The target, an AcrR-family DNA-binding transcriptional regulator from Microlunatus (possibly one domain of it): MPLEDRRAALVSATEPLLERYGRDVSTRQIAEAAGVAEGTIFRAFATKDELIDAVIEEVFDEQRARDAILAIDRSQPLQQRLVTAVAILQERTRRVFALFHALRLRPGWAHADGEDPPAHETLRAKQEHDREQLELVLVDLIGRDADQLRFAPLEAVTALRAAVFSLTHPLLGDESLARPDRIVDLVLHGIARTPTPPSPSPSPHHTEETSC

The starting design, a 94-residue minibinder: SKEEAVERYAEIARENPDDDDIVLWGALFIGAAAGLDERDIADFGAEIYADHVRRRAREDGESEEYLEYLESPKGRAYYRRFFYLMAAVVASML

Predicted complex (target, then binder):
């Protein structure tokens, strides 16, 4: 098995254990979950902490979510495309929150040298870039169906992201509203153009001929 | 102000000694409401939260070695880094 595939398999097996046990997860537990010998872990990662850092980086990586949204079939109706996108964002959001919760009492990925993260300006620049890229991807997902909305696409995207974040959040959310279809329903009905009501006057037949 | 945000967060941590999530997320919500950046949030969040973690660890019967780690410069640096990353990742999600 190529080293890259082995590292990915170990990361994938470790994430749910890290979410459940935090830093207390053992290399034996990881090896059992991954179906490998314990020594195989150390051929791929020098230390348990290096593996945990790789899990954290994988969970926080926004690129996979953006790529998944870019892959959504644009021929589907707008509502279905948005439900799929919300499911992708919500899954990443849940993984991020679960990881912060799991590590809240036992710090993990940051303890290797005790140094501050990269310069604050670099992290702010990365944060702004990631936010802008996700906005662009979501606006692109709406595409020409923007005429179905009462608000500009960017405003719609802002509302959707806020709803995903807040309704998924462990303190702010609500389990019954935190489903992708419910989140999209809530946002879309608030920003969709009102359907034209049926004519209020009696009109047994239109004088216009309809081609069927 | 920054000073008001620090005092408010310290109060939230004292008033909610058994709610890890309120204390964890309180730094971000209070700091954001005060207009503070990620650096400021990491600074005051980490210090007050570290006190909360030490108290919880003591109540949970954690070893004296672990309690000493939490008070060490290395333990404090981890929580500062934790809050800085948390603030940065949350900002990218909104």
């Amino acid at each position: 098995m190529p080293l890259e595939d082995r590292r990915a398999a170990l990361v994938s097996a470790t994430e749910p254990l890290l979410e459940r046990y935090g830093r207390d997860v053992s290399t034996r537990q990881i090896a059992e979950a991954a179906g490998v010998a314990e020594g195989t872990i150390f051929r791929a990662f020098a230390t348990k902490d290096e593996l945990i850092d790789a899990v954290i980086e994988e969970v926080f990586d926004e690129q996979r979510a953006r790529d998944a949204i870019l892959a959504i079939d644009r021929s589907q109706p707008l509502q279905q495309r948005l439900v799929t996108a919300v499911a992708i964002l919500q899954e990443r959001t849940r993984r991020v929150f679960a990881l912060f919760h799991a590590l809240r009492l036992r710090p993990g990925w940051a303890h290797a040298d005790g140094e501050d993260p990269p310069a604050h300006e670099t992290l702010r620049a990365k944060q702004e870039h990631d936010r802008e890229q996700l906005e662009l991807v979501l606006v692109d997902l709406i595409g020409r169906d923007a005429d179905q909305l009462r608000f500009a696409p960017l405003e719609a995207v802002t509302a959707l992201r806020a709803a995903v974040f807040s309704l998924t959040h462990p303190l702010l959310g609500d389990e019954s509203l935190a489903r992708p279809d419910r989140i999209v329903d809530l946002v879309l009905h608030g920003i969709a153009r009102t359907p034209t009501p049926p004519s209020p006057s009696p009109s047994p037949h239109h004088t216009e001929e309809t081609s069927c | 102000s920054k000073e008001e945000a620090v005092e408010r967060y310290a109060e939230i941590a004292r008033e909610n000694p058994d709610d890890d999530d309120i204390v964890l997320w309180g730094a971000l919500f209070i700091g954001a409401a005060a207009g503070l950046d990620e650096r400021d949030i990491a600074d005051f969040g980490a210090e007050i939260y570290a006190d909360h973690v030490r108290r919880r660890a003591r109540e949970d019967g954690e070893s004296e070695e672990y309690l000493e780690y939490l008070e060490s410069p290395k333990g404090r640096a981890y929580y500062r880094r934790f809050f800085y990353l948390m603030a940065a990742v949350v900002a990218s999600m909104l």

The site is mostly helical. The target offers aromatic surface at F60, F97, F100 and F165, a stretch from R104 to W109 that runs from helix into loop, a helix bearing H120, L123, R124 and Q127, and a loop from H169 to L172. The starting binder meets it mainly with helices 2 and 5, with helices 3 and 4 contributing near target R104 to P107. None of these binders has been made or tested: structures and binding effects alike are predictions. Each round mutates the reference, the best binder so far, and is compared with it.

Round 1 is the Y49D + Y84L variant. Predicted verdict: an equivalent binder. On binder helix 3, Y49 hydrogen-bonds to the backbone of target R104, whereas aspartate forms a salt bridge with that arginine. On helix 5, leucine gives up Y84's contacts with target H120 and L123. The gain may offset the loss, or both may be minor. The starting design remains the reference.

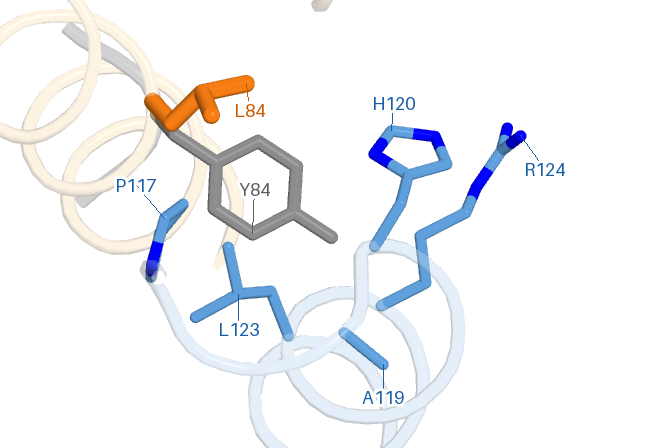
Y84L near target H120, L123 and R124, with the old side chain gray, the new one orange and target residues blue. Each close-up shows one of several predicted models, with close polar atoms joined by dashes; the description keeps to bonds found in a majority of the models.

In round 2, with E38V + F82Q in place, the binder is predicted to fall far below the reference. No reliable pose emerges. E38 on helix 3 only grazes target R124 and Q127, but F82 on helix 5 sits against target F100, L103 and W109. A polar amide in that greasy patch is the likelier culprit, though the mutations are not separated. Both are dropped.

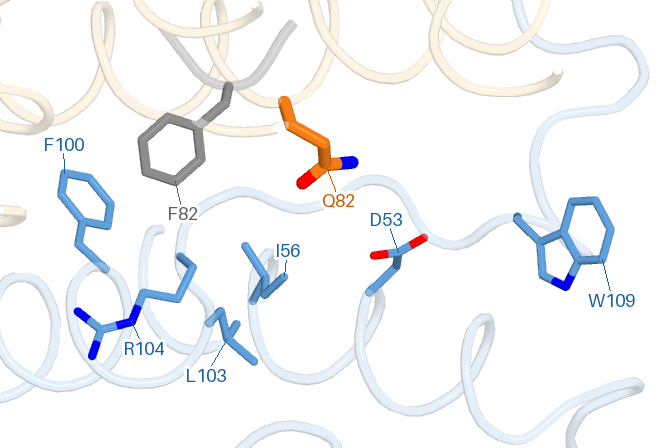
F82Q beside target F100, L103, R104 and W109.

Round 3, R39E + L85R, is predicted to favor binding. On helix 3, R39 hardly reaches target H120, while glutamate packs against it and makes a hydrogen bond. On helix 5, L85 lies against target F60 and W109; arginine keeps the F60 contact and adds a salt bridge to target E57. Its long stem and charged tip seem suited to a place where aromatic surface borders an acid. Either mutation may drive the gain, and both enter the reference.

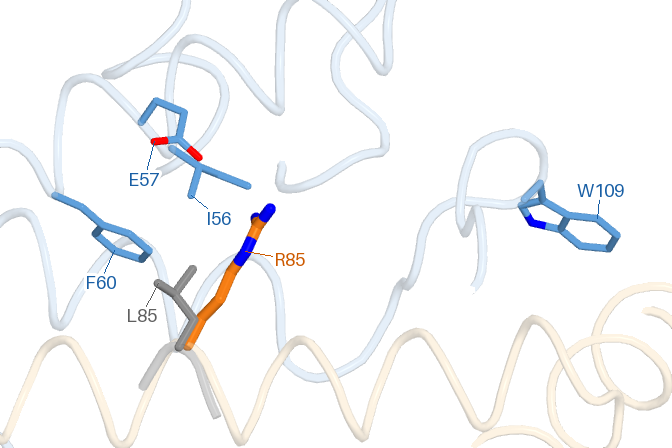
L85R among target I56, E57, F60 and W109.

Round 4 is R56Q + V89A + V90I. Predicted verdict: a severely impaired binder. Binder position 56 is marginal to target L105 either way. On helix 5, A89 still meets target F60 and also touches F100, and I90 retains target F165. Elsewhere, binder Y49 loses its hydrogen bond to the target R104 backbone. Resizing neighboring valines may disturb how the helix sits, but the contacts explain little of so large a drop. The reference stands.

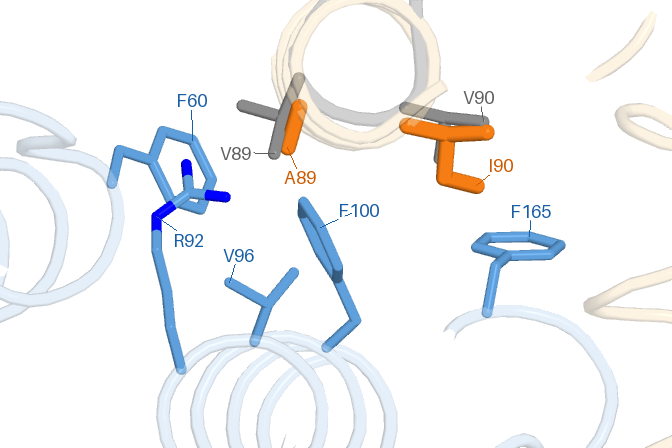
V89A and V90I with target F60, V96, F100 and F165.

With D21I + E39P + A91T in round 5, the binder is expected to underperform the reference by a wide margin. The pose shifts. Isoleucine on helix 2 cannot make D21's hydrogen bond to target H101, and proline forfeits E39's to target H120 while probably straining helix 3. On helix 5, T91 touches target Q127, but the backbone hydrogen bond from this position to target R131 is gone. Losing these dispersed polar anchors plausibly lets the binder slide. Nothing is kept.

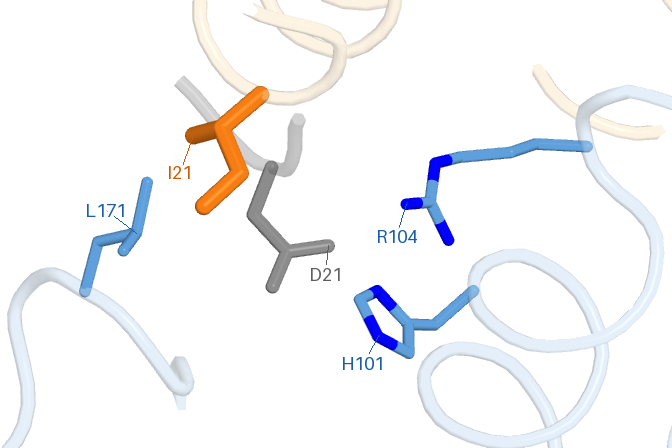
D21I near target H101, R104 and L171.

Round 6, L24V + L94I, is predicted to be unfavorable for binding. On helix 2, L24 only brushes target F100 and R104, while valine packs against R104. The binder's terminal residue keeps its contact with target F165. The cost may be indirect: binder D21 trades its hydrogen bond to target H101 for a salt bridge with R104, and binder Y49 loses its bond to the R104 backbone. The reference is unchanged.

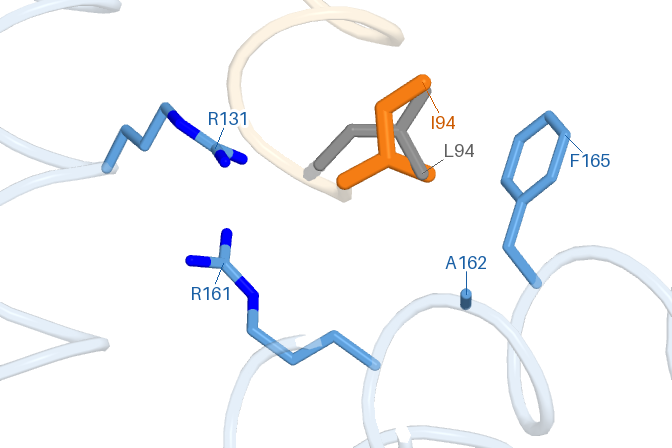
L94I near target R131, R161, A162 and F165.

Round 7 is A32L + F44M + A88L. Predicted verdict: an improved binder. On helix 5, A88 touches target L123 and Q127, and leucine extends that packing to R124, probably filling room that alanine leaves empty. Positions 32 and 44, on helices 2 and 3, have no stable target contact before or after, but could act through the binder's own packing. Binder L24 now meets target F100, and binder F29 meets target F165. All three mutations carry forward, with the credit undivided.

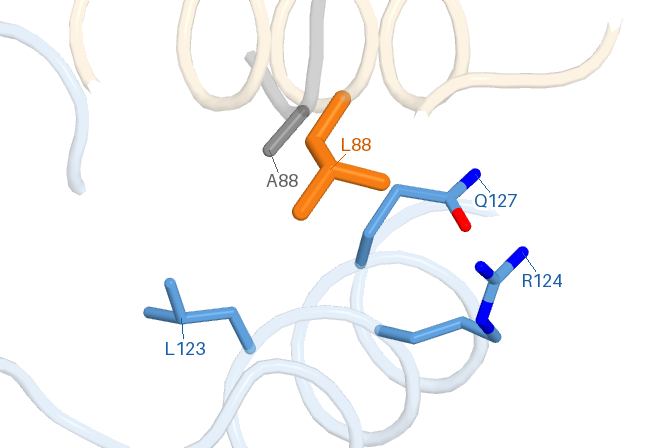
A88L against target L123, R124 and Q127.

With D20L + E62Q + Y78W in round 8, the binder is predicted to underperform the reference. On helix 2, leucine keeps D20's contact with target L105 but loses the salt bridge to R104. Neutralizing binder loop residue E62 removes another, to target R106. On helix 5, the larger ring at 78 moves from target A110 to R106 and P107. That packing apparently cannot repay the loss of acids facing a basic stretch. The variant is set aside.

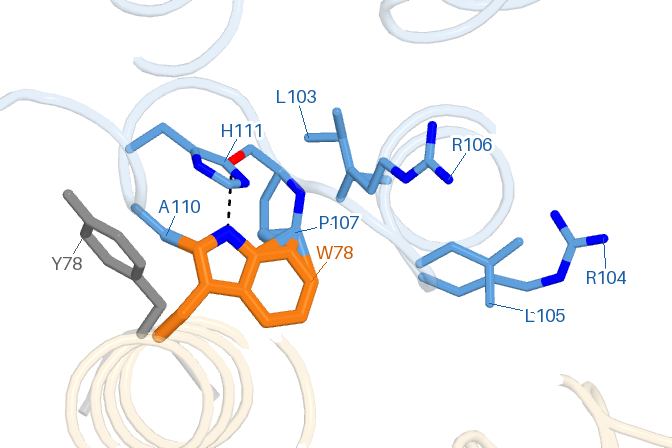
Y78W beside target L103 to P107, A110 and H111.

Round 9, L24F + Y79F, is computed to be unfavorable for binding. F24 keeps leucine's contact with target F100 and adds R104, whose salt bridge passes from binder D20 to D21. On helix 5, position 79 packs against target P107 with either ring. The missing hydroxyl may matter, since Y79 bonds to the target backbone in the starting design, but it makes no such bond in this reference, so the cause is uncertain. The pair is not kept.

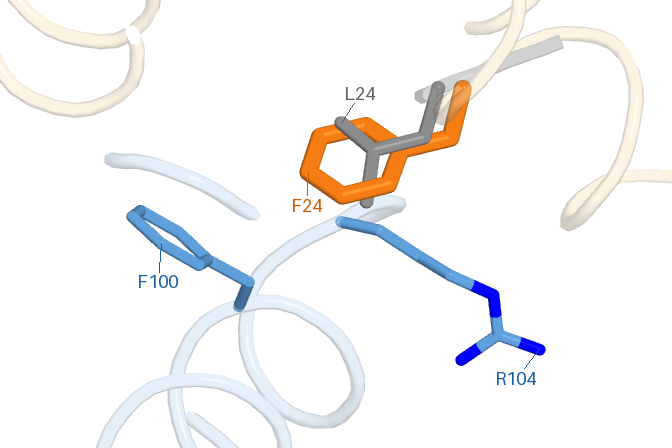
L24F beside target F100 and R104.

Round 10 is L24F + F82L. Predicted verdict: an improved binder. F24 again spans target F100 and R104. L82 preserves phenylalanine's contacts with target F100 and L103 and adds R104, while binder Y78 gains a hydrogen bond to the target L103 backbone. Unlike glutamine, leucine keeps position 82 nonpolar, and its smaller size may accommodate the new ring at 24. The contrast with round 9 points to F82L, the retained Y79, or both; L24F alone is untested. This becomes the reference.

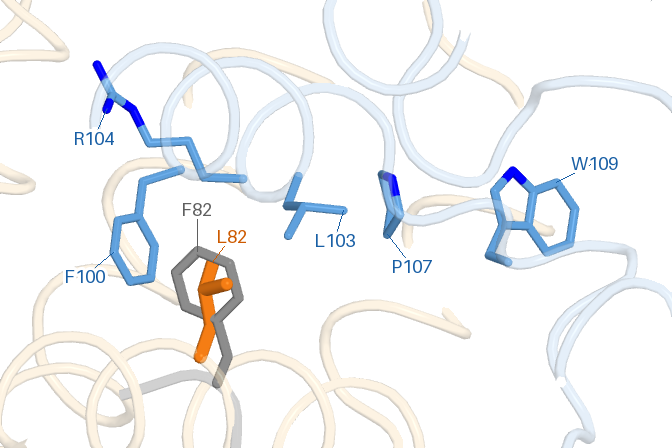
F82L among target F100, L103, R104, P107 and W109.

With Y49L + Y66F in round 11, the binder is expected to trail the reference badly. Leucine largely withdraws from target R104, against which Y49 packs, and binder D20 loses its salt bridge to the same arginine. On helix 4, F66 retains tyrosine's packing with target P107 and W109. Weakened support for R104 seems the likelier cause, consistent with Y49D being tolerated while still engaging it, though the lost hydroxyl at 66 could contribute. Neither mutation is retained.

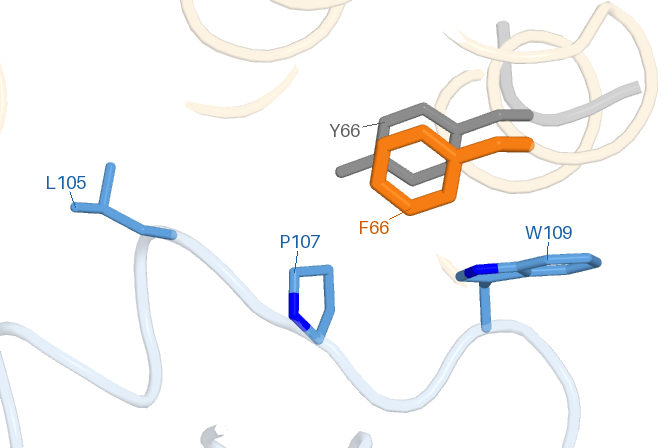
Y66F near target L105, P107 and W109.

Round 12, F24L + Y79S, is predicted to be strongly unfavorable for binding. The restored L24 still contacts target F100 and R104. In this reference Y79 packs against R104 and hydrogen-bonds to its backbone; serine is too short for either and only skims target P107. Both substitutions tried at 79 accompany a decline, suggesting that the whole tyrosine is useful, although each comes with a change at 24. The reference holds.

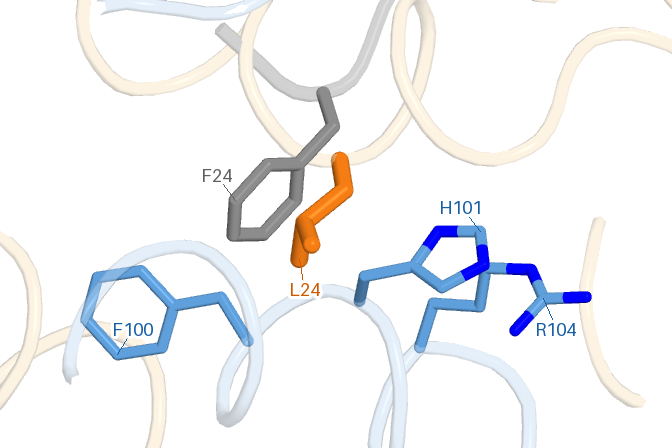
F24L beside target F100, H101 and R104.

Round 13 is D21Y + Y66V + Y84T. Predicted verdict: a much weaker binder. Y21 spreads over target H101 and H169 to L171, but gives up the salt bridge with R104. V66 loses the ring's packing against target P107 and W109. T84 scarcely reaches target H120, where Y84 hydrogen-bonds to the backbone while also engaging L123 and R124. Because Y84L was tolerated in an earlier background, positions 21 and 66 may bear much of the cost. All are discarded.

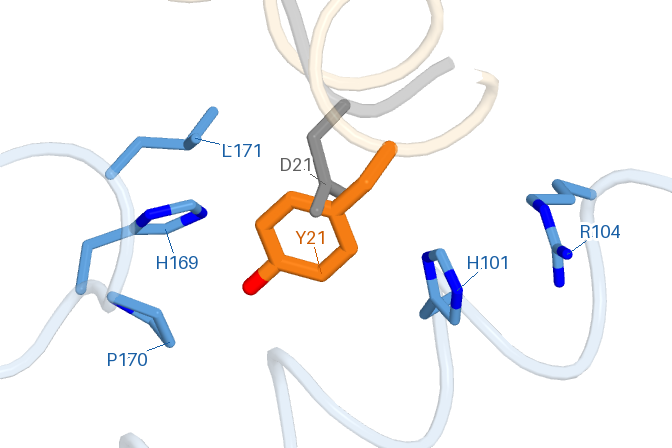
D21Y among target H101, R104, H169, P170 and L171.

With Y69F + K74H + L88G in round 14, the binder is predicted to fall well short of the reference. F69 on helix 4 keeps target P107 and W109, and position 74 on helix 5 stays peripheral. Glycine strips away L88's packing against target L123, R124 and Q127 and probably loosens helix 5. Binder R85 also loses target E57 and comes close to the like-charged target R23. L88G is the leading suspect, and none of the mutations carries forward.

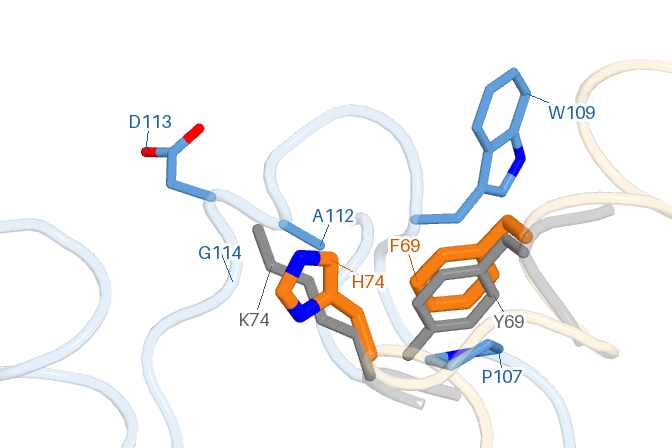
Y69F and K74H near target P107, W109 and A112 to G114.

Round 15, R85L + V90A + A91S, is predicted to weaken binding greatly. Leucine at 85 packs against target F100 and L123 but loses F60 and the E57 salt bridge. A90 still touches target F165, with less nonpolar surface, and S91 retains target Q127. The result agrees with round 3 in favoring arginine at 85, without isolating it. The reference stays.

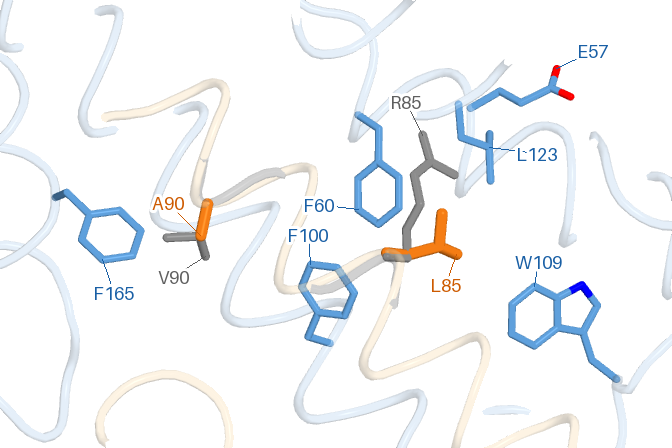
R85L and V90A with target E57, F60, F100, W109, L123 and F165.

The best design is the round 10 variant, which carries L24F + A32L + R39E + F44M + F82L + L85R + A88L. Its modelled interface is confident, and it is predicted to bind far better than the start.

Its sequence: SKEEAVERYAEIARENPDDDDIVFWGALFIGLAAGLDEEDIADMGAEIYADHVRRRAREDGESEEYLEYLESPKGRAYYRRLFYRMALVVASML

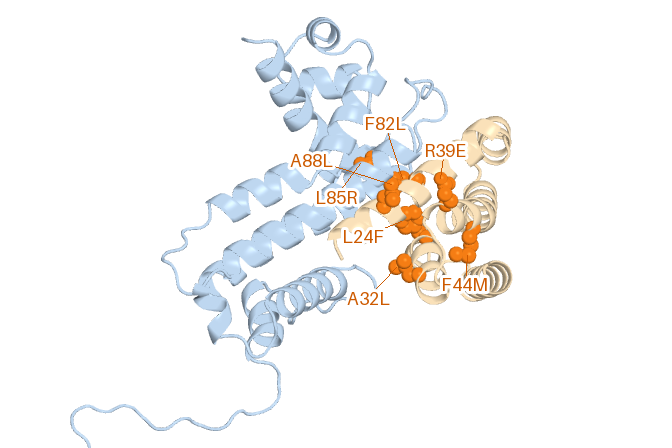
The whole final complex, with the target pale blue, the binder pale orange and side chains that differ from the start shown as orange spheres.

The predictions favor a largely nonpolar face on binder helix 5, bordered by matched charges, though grouped mutations leave each position's share an inference. That face has leucine at 82 against target F100 and L103, leucine at 88 against target L123, R124 and Q127, and valines at 89 and 90 against target F60 and F165. Binder W25, F29, M86 and M93 add nonpolar contacts but were never varied. At the border, the favored residues are arginine at 85 for target E57 and glutamate at 39 for target H120 and R124.

Target R104 appears to want both charge and packing: acids at binder 20 and 21, and close contact from F24, Y49 and Y79, with aspartate a possible substitute at 49. Aromatic rings at binder 66 and 69 cover target P107 and W109. The predictions argue against a polar side chain at 82, glycine at 88, proline at 39, resizing the valines at 89 and 90, shortening the aromatics at 66 and 79, and trading the acids that face the target's arginines for extra nonpolar contact.